Editing an antibody against a DUF721 domain-containing protein

The starting design is an antibody Fv set against a largely helical surface of a DUF721 domain-containing protein from a Flavobacteriales bacterium. Every structure and binding effect here is computed, not measured.

Target: MFRIFYFQHSELVVTRRKKINSLEDILKKISKKPKLKKKLDGVEALDQLNTILGKNLEAYITNKYFQNGIIYIHLSSSVLRSELSYQKQGLVESVNQNIGRKIVKDIVLK

Starting design: VH: QVQLVQSGAEVKKPGSSVKVSCKASGGSLLLTPIHWVRQAPGQGLEWIGRIFFHDGNTNYNQKFKGRATITADKSTSTAYMELSSLRSEDTAVYYCARPDLYISGYLDYWGQGTLVTVSS VL: QIQLTQSPSSLSASVGDRVTITCSASSSIRYLYWYQQKPGKAPKAWIYYTSRLQSGVPSRFSGSGSGTDYTLTISSLQPEDFATYYCQQDKSDEWTFGGGTKVEIK

A model of the two together, with the target as the first chain:
């Protein structure tokens, strides 16, 4: 679910010994590292997609990932894939609205 | 224009069953479940369960497992809730309700309610 | 199953008063939802994702909280706010409602 918490705790801290005294300081450092920011944007986008679709509908999602502004969703049901295809723009708008930023450009259903 | 229209009031004897219908129109029937919620006179809201139309997948409040059966008919866009072995405590208004697609965690659209009275 | 406890069960307040209703969960949840119900009517969706107002809900209403402790606040009570308010959670597949808080205008 939140792999970034686990990665940041174990992998990304090793090379820096300076204190990080607040969440604000950590967030400022993340904003200066474009590759890390893109990963955190993806986690946030997928998290809000899960919130919108709910746990029960999520059971039919066999895979999901975020790449280059696009959410990719793999569905176990072709009926649900067809129905969701008509809702792609609304889902994009809802994810971005919940985040408060325009991170997602499109949703691709497979 | 999402609408949920329920069947009419029913009077039942203890030990019998009741089946309440809920016809859905508007919005995506396949992507959002139908929930059933009841309210006894002067009491709070009680979640019974929900069903998805596309595959009939259900989940129930454990309190009602074994007595409640929720079904759906895609061809008529109608969900049903059947409660068996009725007792006087089952006297309540029974609501069907549906979330909005983009806010799956709560119920935006409610039927008018169906009063079920259980008396001897 | 996650139990939701609302407090108080009822209250009486004057027009213009600040009113706060609490909802406590038996274990941590992520989002809490609120409904308004007037006598003889179906409940209305009121607040979602803990703090976001449903369309048409007056700005005098607000929601807040995290973890197990949540509140609904009316900053300046109006006569039309007479209703019963219910909280609800969706963290588990078994949804639960709070017992309700009846707000009466004096």
């Amino acid at each position: 679910m939140f792999r970034i918490f686990y990665f940041q705790h174990s992998e990304l801290v090793v090379t820096r010994r300076k204190k990080i005294n607040s969440l604000e300081d950590i967030l400022k450092k993340i904003s200066k590292k474009p590759k890390l920011k893109k990963k955190l944007d993806g986690v946030e986008a997928l998290d809000q997609l899960n919130t919108i679709l709910g746990k029960n509908l999520e059971a039919y999602i066999t895979n999901k990932y975020f790449q280059n502004g696009i959410i990719y969703i793999h569905l176990s049901s072709s009926v649900l894939r067809s129905e969701l295809s008509y809702q792609k723009q609304g889902l994009v708008e809802s994810v971005n609205q919940n985040i408060g930023r325009k991170i997602v450009k499109d949703i691709v259903l497979k | 224009q999402v609408q949920l229209v329920q069947s009419g009031a029913e009077v039942k004897k203890p030990g019998s069953s009741v089946k309440v219908s809920c016809k859905a129109s508007g919005g995506s029937l396949l992507l959002t479940p139908i929930h059933w919620v009841r309210q006894a006179p002067g009491q709070g809201l009680e979640w019974i369960g929900r069903i998805f139309f596309h595959d009939g997948n259900t989940n129930y409040n454990q309190k009602f497992k074994g007595r409640a059966t929720i079904t759906a008919d895609k061809s008529t866009s109608t969900a049903y809730m059947e409660l068996s072995s009725l007792r006087s405590e089952d006297t309540a208004v029974y609501y069907c309700a549906r979330p909005d697609l983009y806010i799956s965690g709560y119920l935006d659209y409610w039927g008018q309610g169906t009063l079920v009275t259980v008396s001897s | 199953q996650i139990q939701l406890t609302q407090s108080p069960s009822s209250l009486s307040a004057s027009v213009g008063d600040r009113v706060t209703i609490t909802c406590s969960a038996s274990s941590s949840i992520r989002y809490l939802y609120w409904y308004q119900q007037k006598p003889g009517k179906a409940p209305k969706a009121w607040i979602y994702y803990t703090s976001r107002l449903q369309s048409g809900v007056p700005s005098r209403f607000s929601g807040s909280g995290s973890g197990t402790d949540y509140t609904l606040t009316i900053s300046s009570l109006q006569p039309e706010d007479f209703a019963t308010y219910y909280c609800q959670q969706d963290k588990s597949d078994e949804w639960t409602f709070g017992g309700g808080t009846k707000v009466e205008i004096k």

Numbering runs sequentially along each chain. In CDR-H3, heavy-chain Y102 lies against target I52, G90, L91 and S94 and hydrogen-bonds to Q87, while heavy-chain S104 hydrogen-bonds to the target backbone at T51, I52 and G54. CDR-H1 meets target E83 and L84, and CDR-H2 meets target N56, Y60 and L80. The light chain reaches target D47, T51, K55 and N98. Each new design is made from the best so far, called the parent.

Q: What does light-chain R30Y do in CDR-L1?

A: It is predicted to weaken binding greatly. The arginine forms a salt bridge with target D47, whereas tyrosine finds no lasting contact. A neutral ring probably cannot replace a positive charge beside that carboxylate.

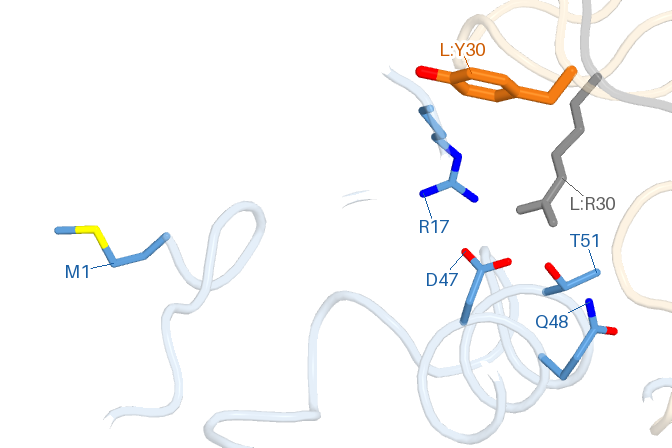
Light-chain R30Y near target D47, Q48 and T51, with the old side chain gray, the new one orange and target residues blue. The close-ups each come from a single predicted structure, whose polar contacts are dashed; a bond that most other predictions lack is treated as absent in the text.

Q: What about heavy-chain Y102M/S104I with light-chain R30N/R52H?

A: This design comes out far behind in the prediction. The edits replace both CDR-H3 hydroxyl side chains just described, the partner of target D47, and a CDR-L2 arginine that hydrogen-bonds to target N98. The complex cannot be modelled reliably, so the new contacts are unknown and no single edit can be blamed.

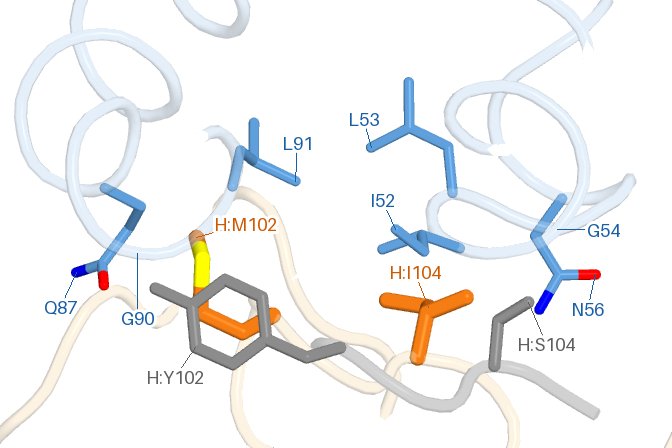
Heavy-chain Y102M/S104I with target I52, G54, Q87 and L91.

Q: How does heavy-chain L31R/Y102L/S104M with light-chain K91D fare?

A: It is expected to reduce affinity sharply. In the parent, heavy-chain L31 rests on target E83 and L84, and light-chain K91 makes a backbone hydrogen bond to target K55. The edits alter charge at both sites and remove hydroxyls from CDR-H3, but no dependable binding arrangement emerges to show which matters.

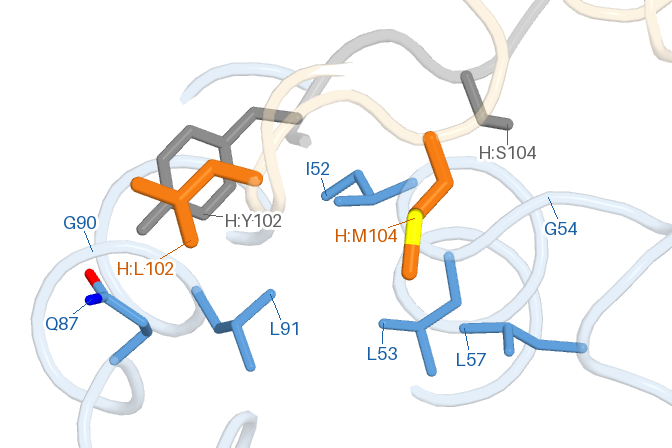
Heavy-chain Y102L/S104M with target I52, G54, Q87 and L91.

Q: What happens with heavy-chain H54Y in CDR-H2?

A: It is predicted to strengthen binding and becomes the parent. Histidine touches target Y60 and L80. Tyrosine keeps both, extends to target S77 and V79, and hydrogen-bonds to S77. Nearby, heavy-chain F52 gains contact with target L57. The larger ring plausibly covers this mostly hydrophobic patch more fully.

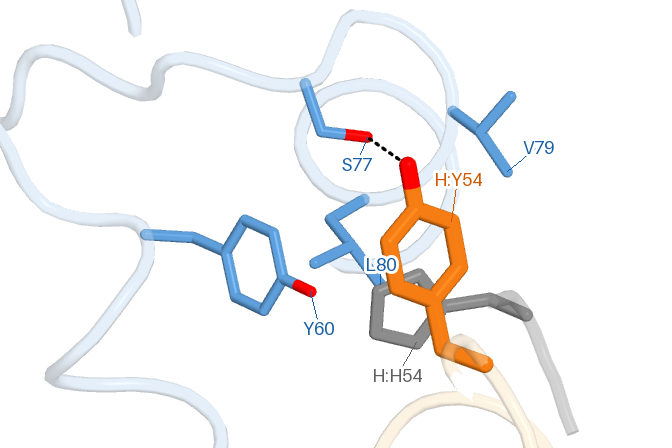
Heavy-chain H54Y with target Y60, S77, V79 and L80.

Q: And heavy-chain P33L/Y54W/S104W with light-chain R30E?

A: The combination is predicted to be strongly deleterious. It adds bulk at heavy-chain P33, which grazes target N56, at the newly placed tyrosine, and at the serine against the target backbone. It also puts a negative charge where arginine pairs with target D47. Crowding and repulsion are both plausible, but there is no trustworthy model of the complex to check.

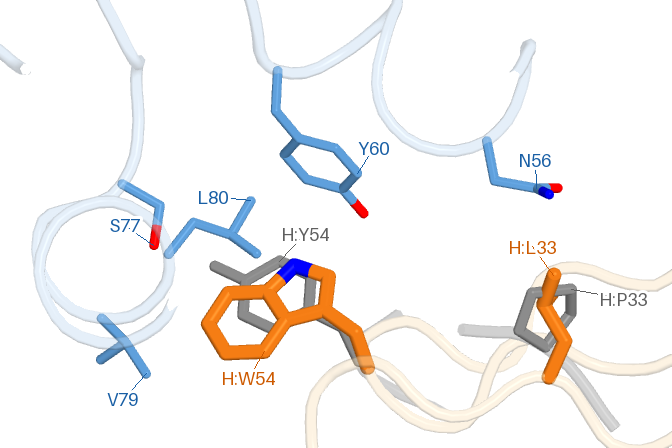
Heavy-chain P33L/Y54W with target N56, Y60, S77 and L80.

Q: What does heavy-chain Y54E do?

A: It is expected to reduce affinity. Glutamate still hydrogen-bonds to target S77 and touches L80, but gives up Y60 and V79. Elsewhere, heavy-chain S104 gains contacts with target I52 and L53, and light-chain R52 loses its bond to the backbone of target N98. The S77 bond apparently cannot compensate for trading a ring for a charged group.

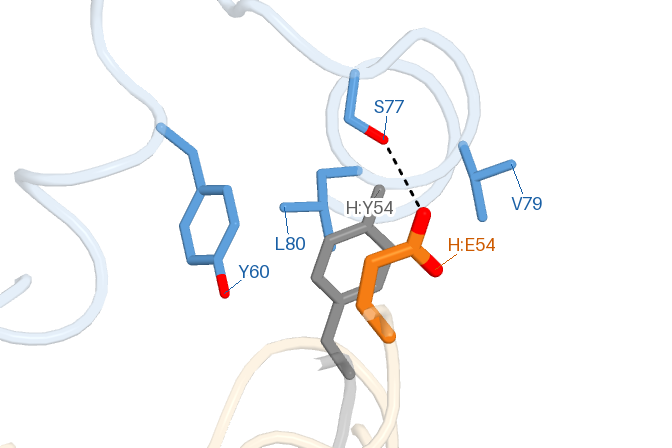
Heavy-chain Y54E with target Y60, S77, V79 and L80.

Q: How does heavy-chain Y102N compare with the parent?

A: It comes out behind in the prediction. Asparagine touches and hydrogen-bonds to target S94, but the tyrosine's contacts with target I52, Q87, G90 and L91 disappear. The small amide seems too short to span this helical surface.

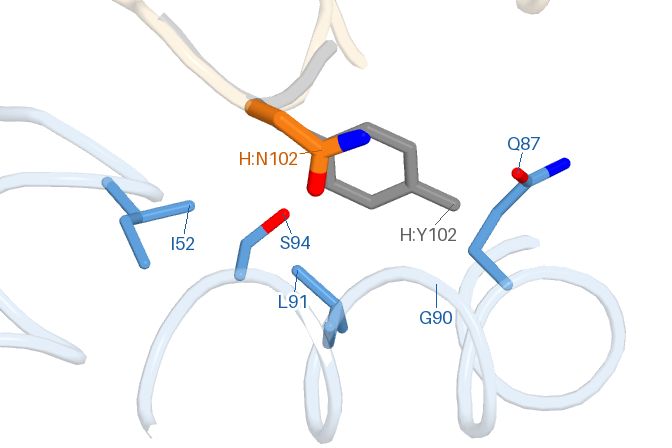
Heavy-chain Y102N with target I52, Q87, G90, L91 and S94.

Q: What follows from heavy-chain Y54F/I103G with light-chain S92T/E94P?

A: The set is predicted to be neutral, and the parent stays. Phenylalanine covers target Y60, S77, V79 and L80 without the hydrogen bond to S77. That suggests the ring matters more than its hydroxyl, though the accompanying edits could mask a cost. Heavy-chain position 103 only grazes target I52 either way, light-chain position 92 loses a faint contact with target K55, and light-chain position 94 stays off the target.

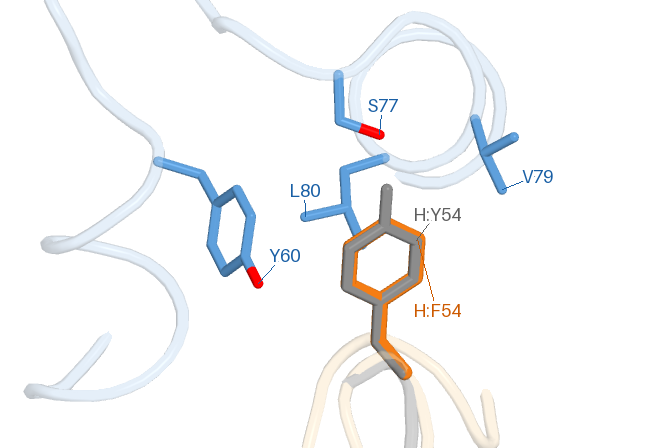
Heavy-chain Y54F with target Y60, S77, V79 and L80.

Q: What about heavy-chain Y102L on its own?

A: Binding is predicted to weaken. Leucine keeps target G90 and L91 but loses I52, S94 and the hydrogen bond to Q87. Since asparagine also falls short, the site appears to favor tyrosine's combination of reach, flat surface and polar tip.

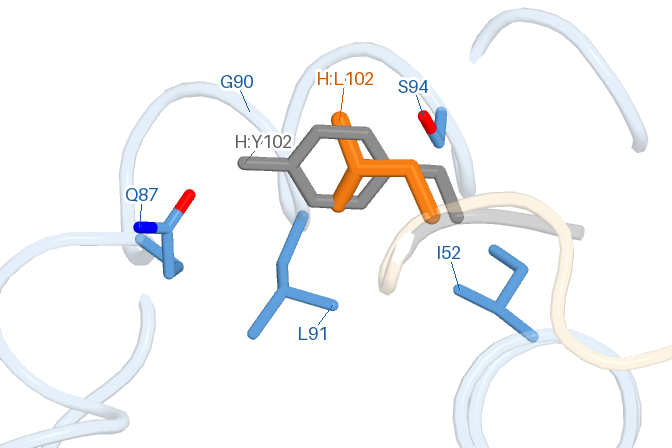
Heavy-chain Y102L with target I52, Q87, G90, L91 and S94.

Q: And heavy-chain S104W on its own?

A: It is expected to reduce affinity greatly. The parent's serine hydrogen-bonds to the target backbone at T51 and G54. Tryptophan loses those bonds and lies across target L53, G54, N56 and L57. Touching more surface need not help: a bulky ring may cover backbone groups while leaving them without a polar partner.

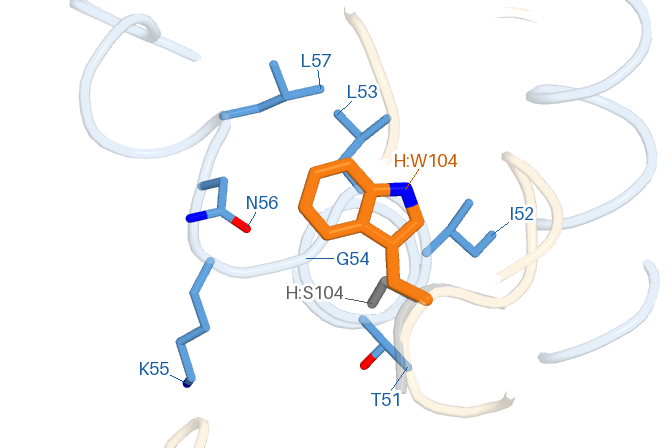
Heavy-chain S104W with the target stretch from T51 to L57.

Q: What does heavy-chain Y106L do in CDR-H3?

A: It is expected to enhance affinity, and joins heavy-chain H54Y in the parent. Neither tyrosine nor leucine makes sustained contact with the target here. Elsewhere, heavy-chain P33 settles against target N56, and heavy-chain S104 gains a backbone-to-backbone hydrogen bond with target I52. The loop may sit better, but both contacts also appear with heavy-chain Y102L, so they do not fully explain the gain.

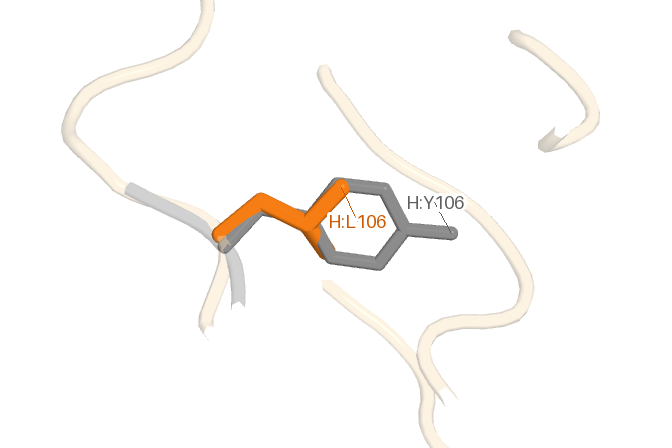
Heavy-chain Y106L, with no target residue near enough to draw.

Q: How does heavy-chain Y54E fare in this parent?

A: Again it is predicted to be deleterious. Glutamate holds target S77 and L80 while losing Y60 and V79, and heavy-chain F52 slips off target L57. The same result in two backgrounds supports the case for a ring here.

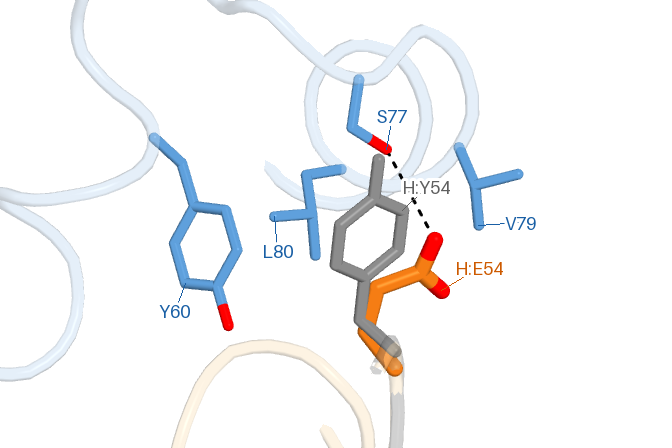
Heavy-chain Y54E beside target Y60, S77, V79 and L80.

Q: What happens with light-chain E94P alone?

A: Predicted binding is about unchanged, and the edit is not kept. This CDR-L3 position has no persistent target contact with either residue, which probably explains why it tolerates losing a charge and gaining a rigid proline.

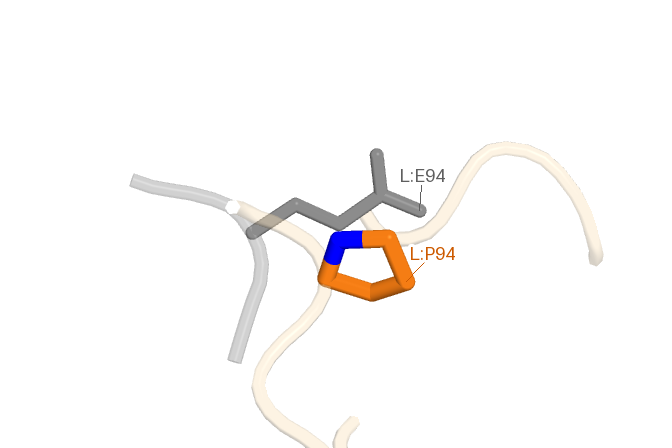
Light-chain E94P, with no target residue near enough to draw.

Q: How about heavy-chain F52L in CDR-H2?

A: It comes out level in the prediction, so the parent stays. Phenylalanine touches target N56, L57 and Y60, while leucine retains only Y60. The ring's extra contacts seem to contribute little.

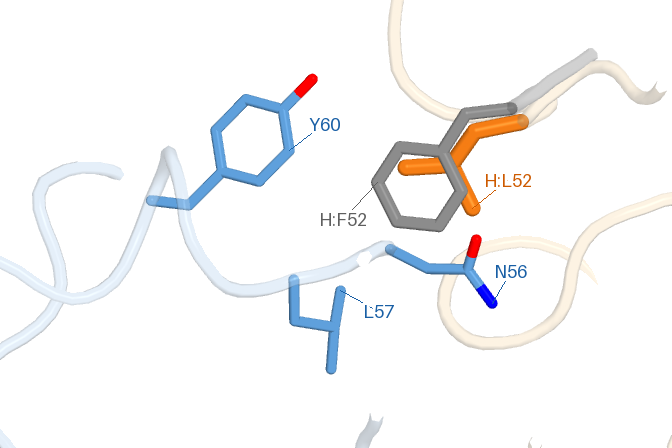
Heavy-chain F52L with target N56, L57 and Y60.

Q: What comes of heavy-chain L29I/F53W with light-chain S92T/E94P?

A: The set is predicted to be beneficial, and all four edits enter the parent. None of the new side chains steadily touches the target, and light-chain position 92 gives up its brush with target K55. Other residues shift: heavy-chain T32 meets target N56, heavy-chain F52 leaves target N56 and L57, and heavy-chain R50 lies against target K55 despite their shared positive charge. An indirect effect on loop shape is possible, but the contacts offer no clear explanation, and no one edit can take the credit.

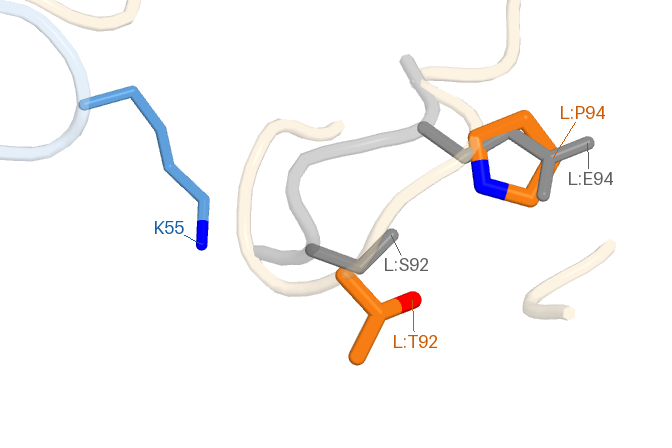
Light-chain S92T/E94P with target K55.

Q: What does heavy-chain N57H do in CDR-H2?

A: It is predicted to be neutral and is not carried forward. Both side chains only skim target Y60, as might be expected at a tolerant edge. Heavy-chain F52 regains target N56, while light-chain W95 loses target K55.

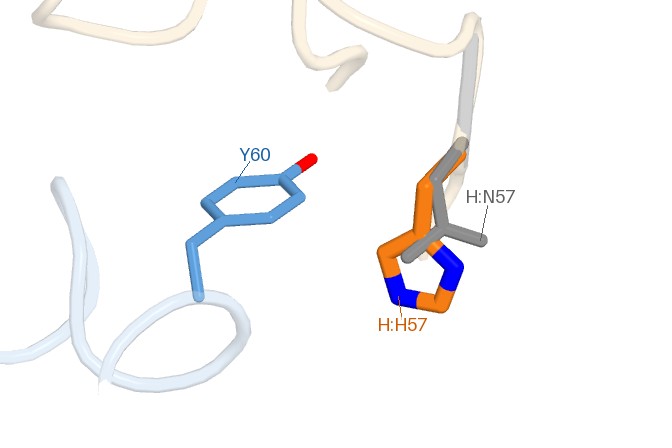
Heavy-chain N57H with target Y60.

Q: How does heavy-chain P33N/Y54F/Y102N with light-chain R30K fare?

A: It comes out far behind in the prediction. Heavy-chain N33 hydrogen-bonds to target N56, where proline simply rests against it. Light-chain K30 keeps the salt bridge to target D47 and adds a hydrogen bond to T51. However, heavy-chain F54 loses target S77 while picking up V79, and heavy-chain N102 retains only target S94. Y102N probably contributes, given its predicted cost alone, but the full drop cannot be assigned to it.

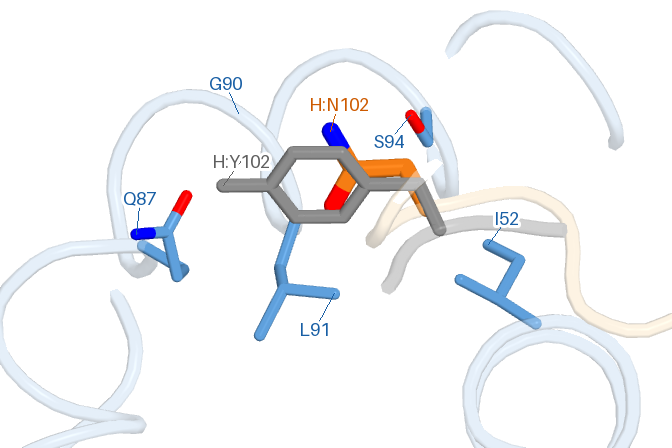
Heavy-chain Y102N beside target I52, Q87, G90, L91 and S94.

The best design overall carries heavy-chain L29I/F53W/H54Y/Y106L and light-chain S92T/E94P. It comes out far ahead of the start in the prediction, with a confidently modelled interface.

Final design: VH: QVQLVQSGAEVKKPGSSVKVSCKASGGSILLTPIHWVRQAPGQGLEWIGRIFWYDGNTNYNQKFKGRATITADKSTSTAYMELSSLRSEDTAVYYCARPDLYISGLLDYWGQGTLVTVSS VL: QIQLTQSPSSLSASVGDRVTITCSASSSIRYLYWYQQKPGKAPKAWIYYTSRLQSGVPSRFSGSGSGTDYTLTISSLQPEDFATYYCQQDKTDPWTFGGGTKVEIK

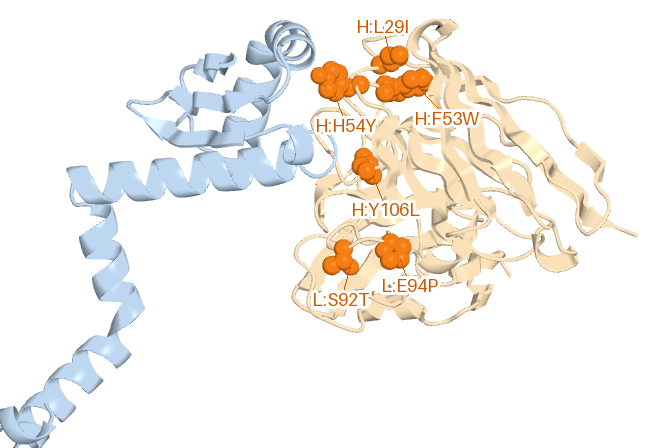
The final complex, with the target pale blue, the binder pale orange and side chains that differ from the start as orange spheres.

So what does this target want? The predictions favor tyrosine at heavy-chain 102, spanning target I52, G90, L91 and S94 and bonding to Q87. They favor a small hydrogen-bonding serine at heavy-chain 104, against the target backbone from T51 to G54. At heavy-chain 54 they favor tyrosine over target Y60 and L80, with phenylalanine a possible substitute, and at light-chain 30 a positive charge facing target D47. Positions off the contact surface are worth varying too, as heavy-chain Y106L shows.

The predictions argue against shortening heavy-chain Y102, putting bulk at heavy-chain S104, replacing the ring at heavy-chain 54 with an acid, or giving up the salt bridge to target D47. Every design that changes several of these four positions at once is predicted to bind far more weakly.